The target is a NUDIX domain-containing protein from Bacillales, and the binder is an antibody Fv made of a heavy and a light variable domain.

Target sequence: MFIVNTEAAIFRDGKYLIIKRGEKEAHAGGELSLVGGKVEIEGDSTDVLENTIIREVKEEVGLSIIGKPRYIQSTNFVTDNGFHVVNVIFLCEEVEGDAYAASADEVNGVYWLTPEEVYMHAKAPDYLKDSVERAEALRTER

Starting Fv sequence: VH: QITLKESGPTLVKPTQTLTLTCTFSGFSLTESGLYVSWIRQPPGKALEWLALIWTNDRKANNPSLKSRLTVTKDTSKNQVVLTMTNMDPVDTATYYCARGSVRIPFPYWGQGTLVTVSS VL: DIQMTQSPSSLSTSVGDRVTITCRASQGIEDDLAWYQQKPGKAPKLLIYEASTLQSGVASRFSGSGSGTDFTFTISSLQPEDVATYFCQQDYFSPLTFGQGTKLEIK

The site combines strand residues such as target E31 and Y111 with a stretch of helix and loop running from target E117 to D126. At the start, light Y92, F93 and S94 lie along this stretch, while light D32 and D91 form salt bridges with target K123. Heavy V102 sits beside the same lysine, and heavy R58 and R103 pair with target E31 and E23, respectively.

Residues are numbered sequentially along each chain, not by an antibody convention. All structures and effects described here are computed predictions, with no laboratory measurement behind them. Each design is compared with the parent sequence, meaning the best variant up to that point.

## Design 1: heavy V102Y

Heavy V102Y, in CDR-H3, is predicted to improve binding greatly. The valine rests against target G30, E31 and K123. The tyrosine gives up G30 but keeps the others, reaches target P125 and adds a backbone-mediated hydrogen bond with K123. Its broad ring probably covers this surface better than a short, branched side chain can.

Elsewhere, heavy L34 meets target H27, salt bridges link heavy R58 to target D126 and light D32 to target K20, and light E50 is no longer close to the like charge of target E23. The mutation enters the parent sequence.

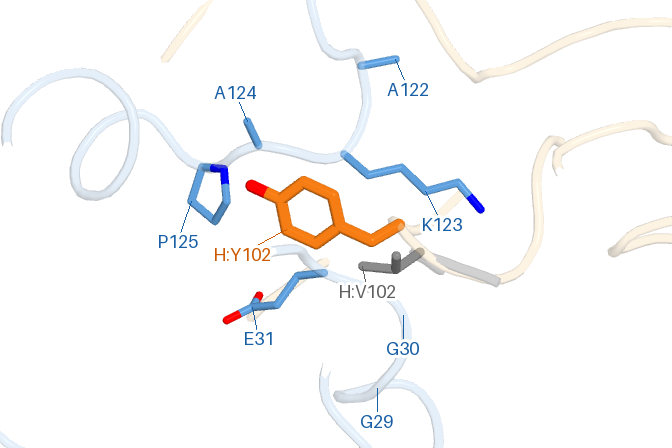
Heavy V102Y near target E31, K123 and P125, with the old side chain in gray, the new one in orange and target residues in blue. These views use one predicted model apiece and draw its polar contacts as dashes; the description keeps to bonds found in a majority of the models.

## Design 2: heavy L34V, Y102L and R103K

Combining heavy L34V in CDR-H1 with heavy Y102L and R103K in CDR-H3 gives a much poorer predicted binder. In the parent sequence, heavy L34 contacts target H27, heavy Y102 spans target E31, K123 and P125, and heavy R103 lies over target G29 and G30. The variant cannot be placed reliably on the target, so its contacts are unknown. Loss of the tyrosine is a plausible cause, but its effect cannot be separated from the other mutations. None is kept.

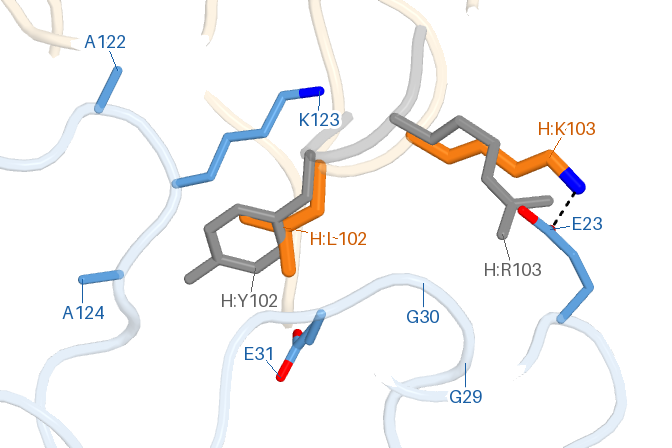
Heavy Y102L and R103K, shown with target E23, G29, G30, E31 and K123.

## Design 3: heavy S101V

The CDR-H3 mutation heavy S101V is computed to be strongly unfavorable. The serine only grazes target H27, and the valine variant has no dependable bound arrangement, so the contacts do not explain the result. A small polar residue may help shape the loop next to heavy Y102. The serine stays.

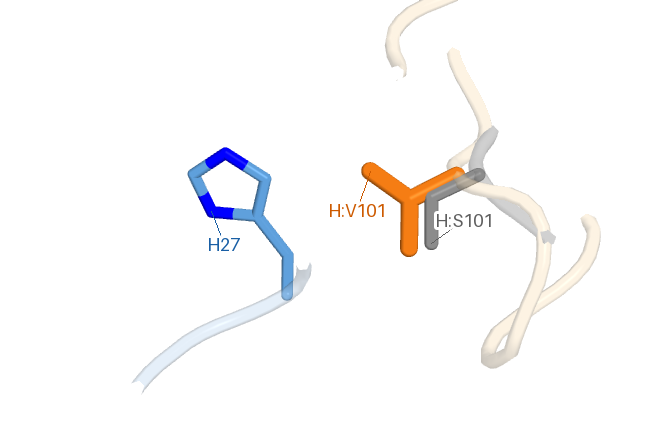
Heavy S101V beside target H27, with the variant superimposed on the earlier design's pose.

## Design 4: light E30W, Y92N and S94V

Together, light E30W in CDR-L1 and light Y92N and S94V in CDR-L3 are predicted to impair binding. The tryptophan keeps the glutamate's contact with target Y111 and extends to target L32, L113 and H121. The asparagine preserves the backbone-mediated bonds with target H121 and A122 but trades the tyrosine's packing against H121 for a hydrogen bond. The valine adds nonpolar contact with target M120 and A122.

Wider contact therefore does not guarantee a better prediction. Losing the charge at light 30 or the ring at light 92 may outweigh the gains, and the parent sequence is unchanged.

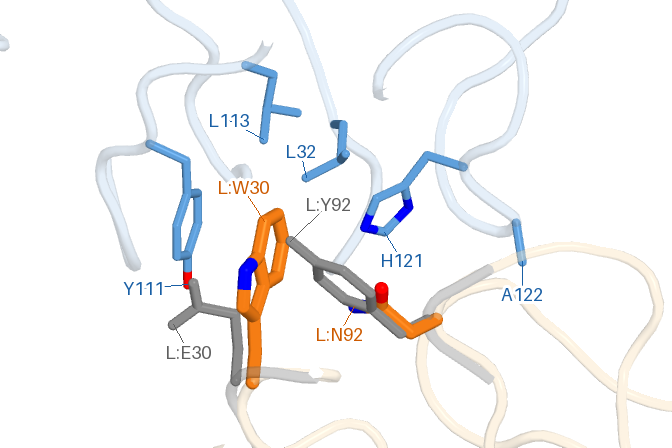
Light Y92N and E30W with target L32, Y111, L113, H121 and A122.

## Design 5: light D31E

Light D31E, in CDR-L1, leaves predicted binding about the same. The aspartate forms a salt bridge with target K20, whereas the longer glutamate finds no lasting partner. Heavy Y102 also loses its contact with target P125. This particular salt bridge appears dispensable, perhaps because light D32 also pairs with the lysine. The mutation is not carried forward.

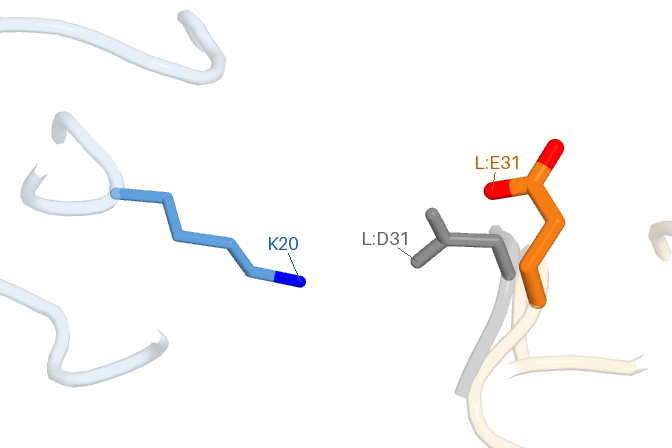
Light D31E and target K20.

## Design 6: light D32E

With light D32E, one position further along CDR-L1, the Fv is a far poorer predicted binder. The aspartate bridges target K20 and K123 and fits closely against K123. Glutamate retains the salt bridges but loses that close fit. Also lost are the pairings of light D31 with target K20 and heavy R58 with target D126, and the contact of heavy Y102 with target P125.

The charge is identical, so the likely problem is length: an extra methylene group may disturb the spacing of the surrounding interface. Light D32 remains.

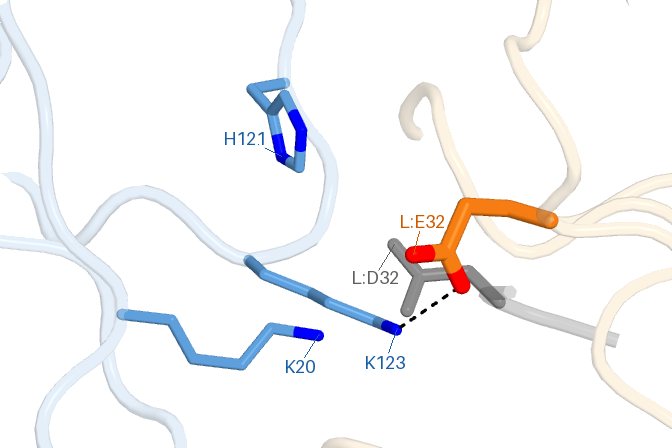
Light D32E with target K20, H121 and K123.

## Design 7: heavy R58G and R103W, light S94L

The combination of heavy R58G in CDR-H2, heavy R103W in CDR-H3 and light S94L in CDR-L3 is computed to be unfavorable. Glycine removes the salt bridge to target D126 and leaves only marginal contact there. The tryptophan still covers target G29 and G30 while adding K20 and E23, and the leucine gains target A122.

Meanwhile, heavy L34 leaves target H27, heavy Y102 loses its hydrogen bond with target K123, and light D31 no longer pairs with target K20. These losses may exceed the value of the new packing, though no single mutation can be blamed. All are set aside.

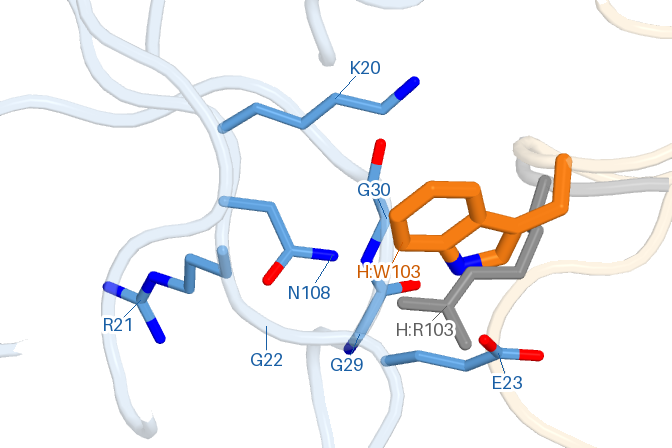
Heavy R103W near target K20, E23, G29 and G30.

## Design 8: light S94Y

Light S94Y, in CDR-L3, yields a better predicted binder. Like serine, tyrosine makes a main-chain hydrogen bond with the backbone of target M120, but it also lies against M120 and A122. The Fv shifts on the target: heavy S32 meets target Y127, heavy G33 makes a backbone hydrogen bond to target D126, and heavy W54 contacts target P125. In exchange, heavy L34 leaves target H27, heavy R58 loses its salt bridge with target D126, and heavy Y102 stops packing against target K123.

Covering the nonpolar patch, repositioning the Fv, or both may account for the gain. Valine and leucine also reach this patch, but accompanying mutations obscure their effects. Light Y94 joins the parent sequence.

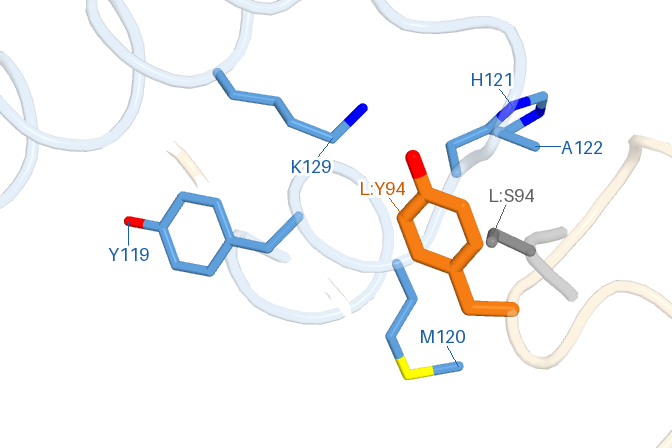
Light S94Y alongside target M120, H121 and A122.

## Design 9: light E30Y

In CDR-L1, light E30Y is predicted to impair binding severely. The glutamate both touches and hydrogen bonds to target Y111, while the tyrosine only touches it. The Fv shifts again, and heavy S32, G33 and W54 lose their contacts with target P125 to Y127. Heavy Y102 regains packing with target K123, and heavy R58 bonds to the backbone of target A124 but approaches the positive charge of target K129. A carboxylate seems a better partner for target Y111 than another ring, and light E30 is retained.

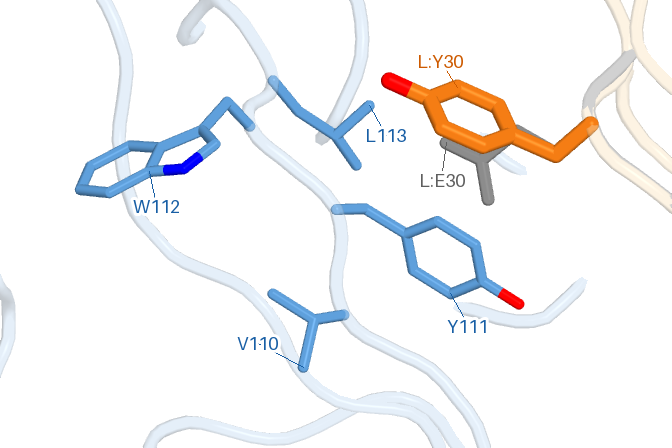
Light E30Y near target Y111 and L113, with the old binder superimposed on the new pose.

## Design 10: heavy T55Y

Heavy T55Y, in CDR-H2, is computed to be highly unfavorable. The threonine brushes target D126, and the tyrosine makes no persistent target contact. Heavy S32, G33 and W54 again lose their hold on target P125 to Y127. This comes despite renewed salt bridges from heavy R58 to target D126 and light D32 to target K20, and renewed packing of heavy Y102 with target K123. Among these neighbors, the larger side chain may unsettle the heavy loops. The parent sequence stands.

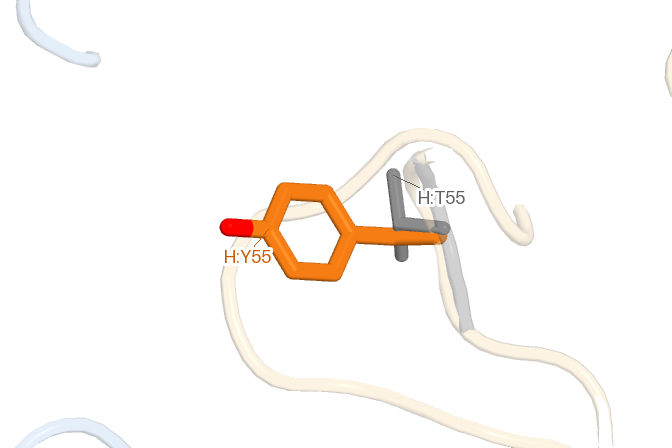
Heavy T55Y, with the old binder superimposed on the new pose and no target residue near enough to draw.

## Design 11: light D91I

A much poorer predicted binder results from light D91I in CDR-L3. The aspartate sits against target K123 and forms a salt bridge with it, whereas isoleucine only skims target A122 and K123. Light D32 picks up a salt bridge to the lysine, but the contacts of heavy S32, G33 and W54 disappear. A hydrocarbon cannot balance the lysine's charge, and the other aspartate apparently does not compensate. Light D91 is kept.

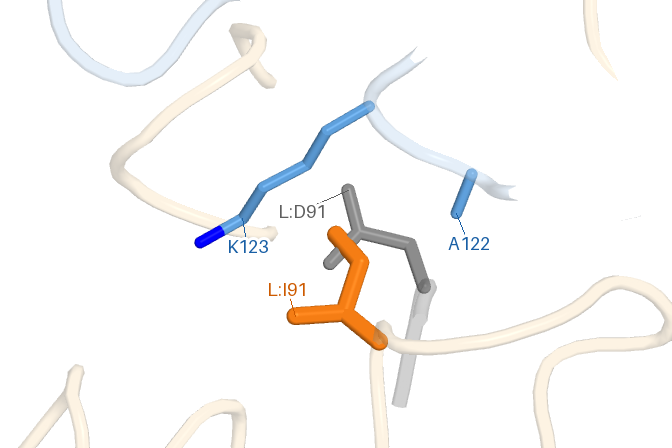
Light D91I next to target A122 and K123.

## Design 12: heavy R58L, light E30I and D31N

Heavy R58L in CDR-H2, with light E30I and D31N in CDR-L1, is predicted to impair binding greatly. The arginine lies along target D126 and K129 and forms salt bridges with target D130 and E133, while leucine scarcely reaches D126. Isoleucine touches target Y111 without the hydrogen bond, and asparagine replaces the salt bridge to target K20 with a hydrogen bond.

Heavy Y102 and R103 gain some packing, but heavy S32, G33 and W54 lose their contacts. Each mutation removes a charge that has a polar partner, so the cost may be shared. None is adopted.

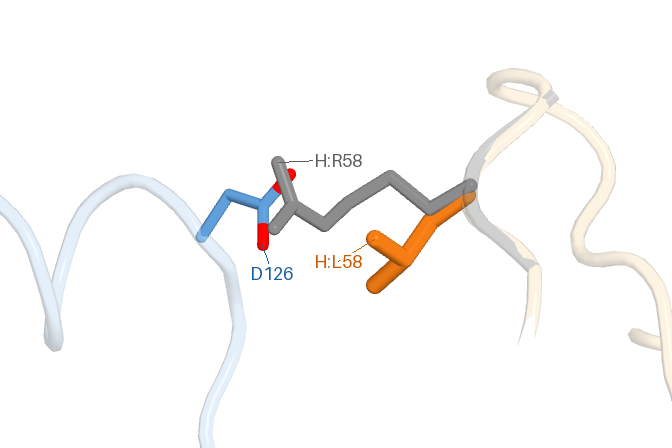
Heavy R58L and target D126, with the old binder superimposed on the new pose.

## Design 13: heavy E31T, T55Y and R58Y

Heavy E31T in CDR-H1, with heavy T55Y and R58Y in CDR-H2, is computed to be favorable. Heavy position 31 has no stable target contact before or after, and heavy 55 exchanges a faint contact with target D126 for one with Y127. Heavy Y58 gives up the arginine's salt bridges but rests against target D126 and hydrogen bonds to target K129, a lysine that may prefer a neutral neighbor.

Heavy N56 gains a hydrogen bond to target D126, heavy Y102 settles against target K123, and light D32 pairs with target K20. The contacts of heavy S32, G33 and W54 are lost, so they are evidently not essential. Because heavy T55Y alone is highly unfavorable, its companions either outweigh its cost or change how it fits. All three mutations pass into the parent sequence, with no individual credit.

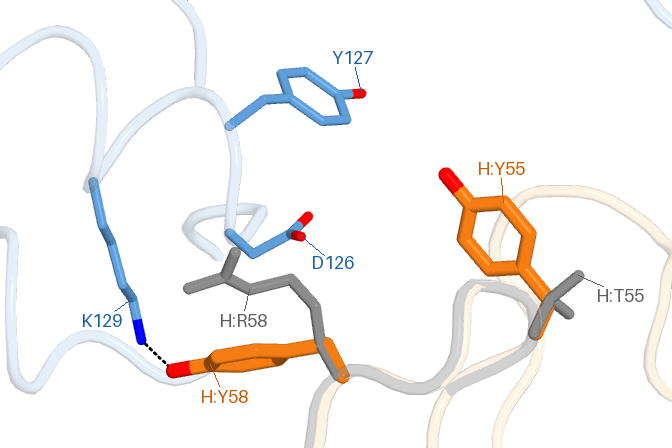
Heavy R58Y and T55Y near target D126, Y127 and K129, with the old binder superimposed on the new pose.

## Design 14: light F93I

Light F93I, in CDR-L3, makes the Fv a poorer predicted binder. The phenylalanine spreads across target E117, M120 and H121, while isoleucine reaches only M120. Both are hydrophobic, so the ring's breadth and flat shape are probably what suit this surface. The phenylalanine stays.

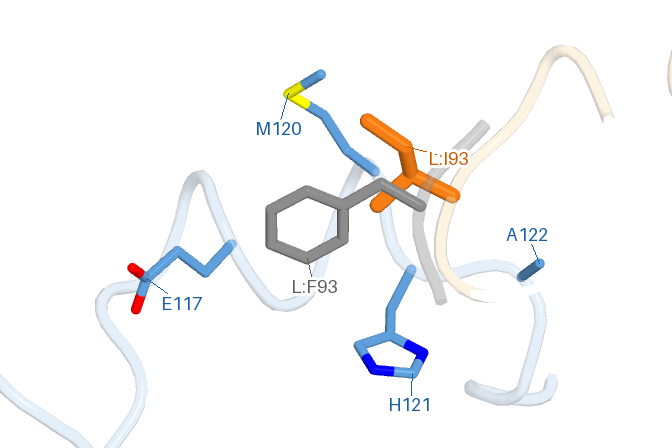
Light F93I with target E117, M120 and H121.

## Design 15: heavy N56D

Heavy N56D, in CDR-H2, is computed to be roughly neutral. The asparagine hydrogen bonds to target D126, and the aspartate instead places a negative charge near it. A penalty would be expected, so these contacts do not account for the outcome. The parent sequence keeps its asparagine.

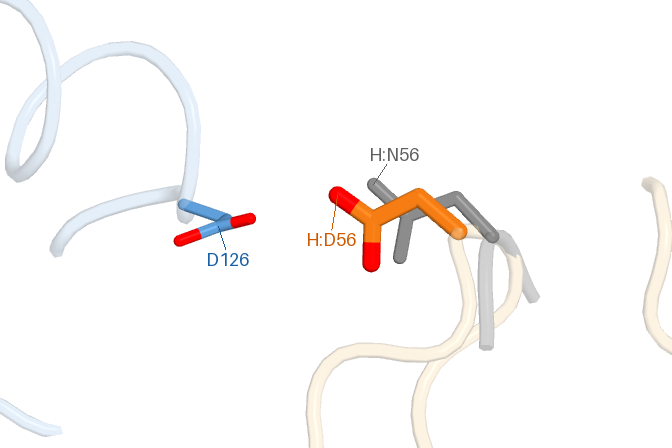
Heavy N56D beside target D126.

## Design 16: heavy S32G

Predicted binding is essentially unchanged by heavy S32G in CDR-H1. Serine and glycine each make only glancing contact with target D80, which suggests that the hydroxyl contributes little in this arrangement. The mutation is not carried forward.

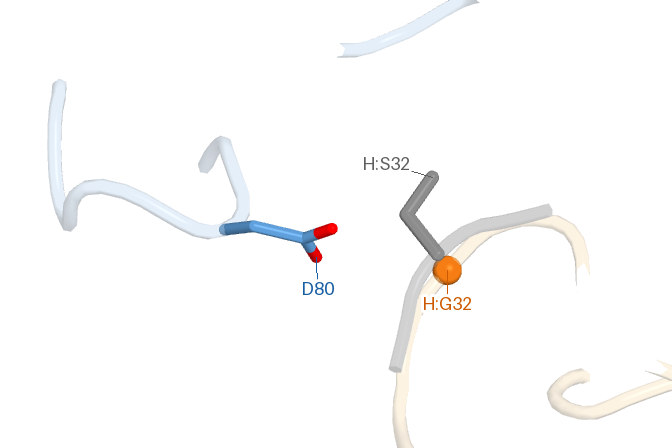
Heavy S32G near target D80.

## The final design and the target's preferences

The best of the series is design 13, which carries heavy E31T, T55Y, R58Y and V102Y and light S94Y. It is a far better predicted binder than the starting Fv, and its interface is modelled with confidence.

Final Fv sequence: VH: QITLKESGPTLVKPTQTLTLTCTFSGFSLTTSGLYVSWIRQPPGKALEWLALIWYNDYKANNPSLKSRLTVTKDTSKNQVVLTMTNMDPVDTATYYCARGSYRIPFPYWGQGTLVTVSS VL: DIQMTQSPSSLSTSVGDRVTITCRASQGIEDDLAWYQQKPGKAPKLLIYEASTLQSGVASRFSGSGSGTDFTFTISSLQPEDVATYFCQQDYFYPLTFGQGTKLEIK

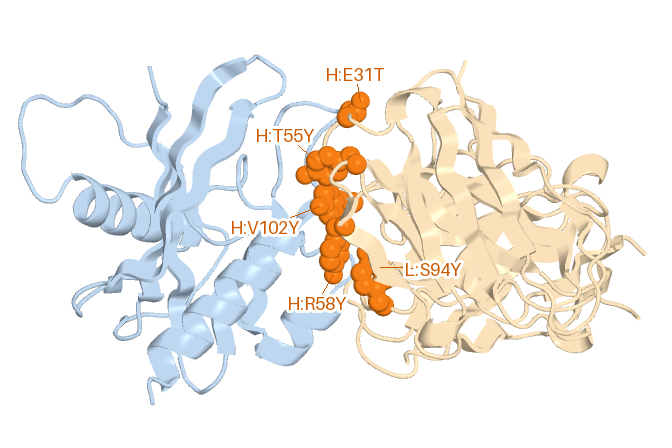
The whole final complex, with the target in pale blue, the binder in pale orange and side chains that differ from the start as orange spheres.

The predictions favor an acidic center flanked by aromatic side chains. Aspartates at light 32 and 91 pair with target K123, and light D32 also reaches target K20. Tyrosine at heavy 102 covers target E31, K123 and P125. Light Y92, F93 and Y94 line the surface from target E117 to A122, combining ring contacts with backbone hydrogen bonds, and glutamate is preferred at light 30 beside target Y111. Tyrosine at heavy 58 fits against target D126 and K129, although it is supported only together with heavy T31 and Y55.

Light 31, heavy 32 and heavy 56 tolerate the modest changes tried. The predictions argue against lengthening light D32, making light D91 hydrophobic, replacing light E30 with a ring, removing the ring of light F93, placing valine at heavy 101, or introducing heavy Y55 alone. Across this site, they favor side chains that match the target in length and shape as well as in charge or hydrophobicity.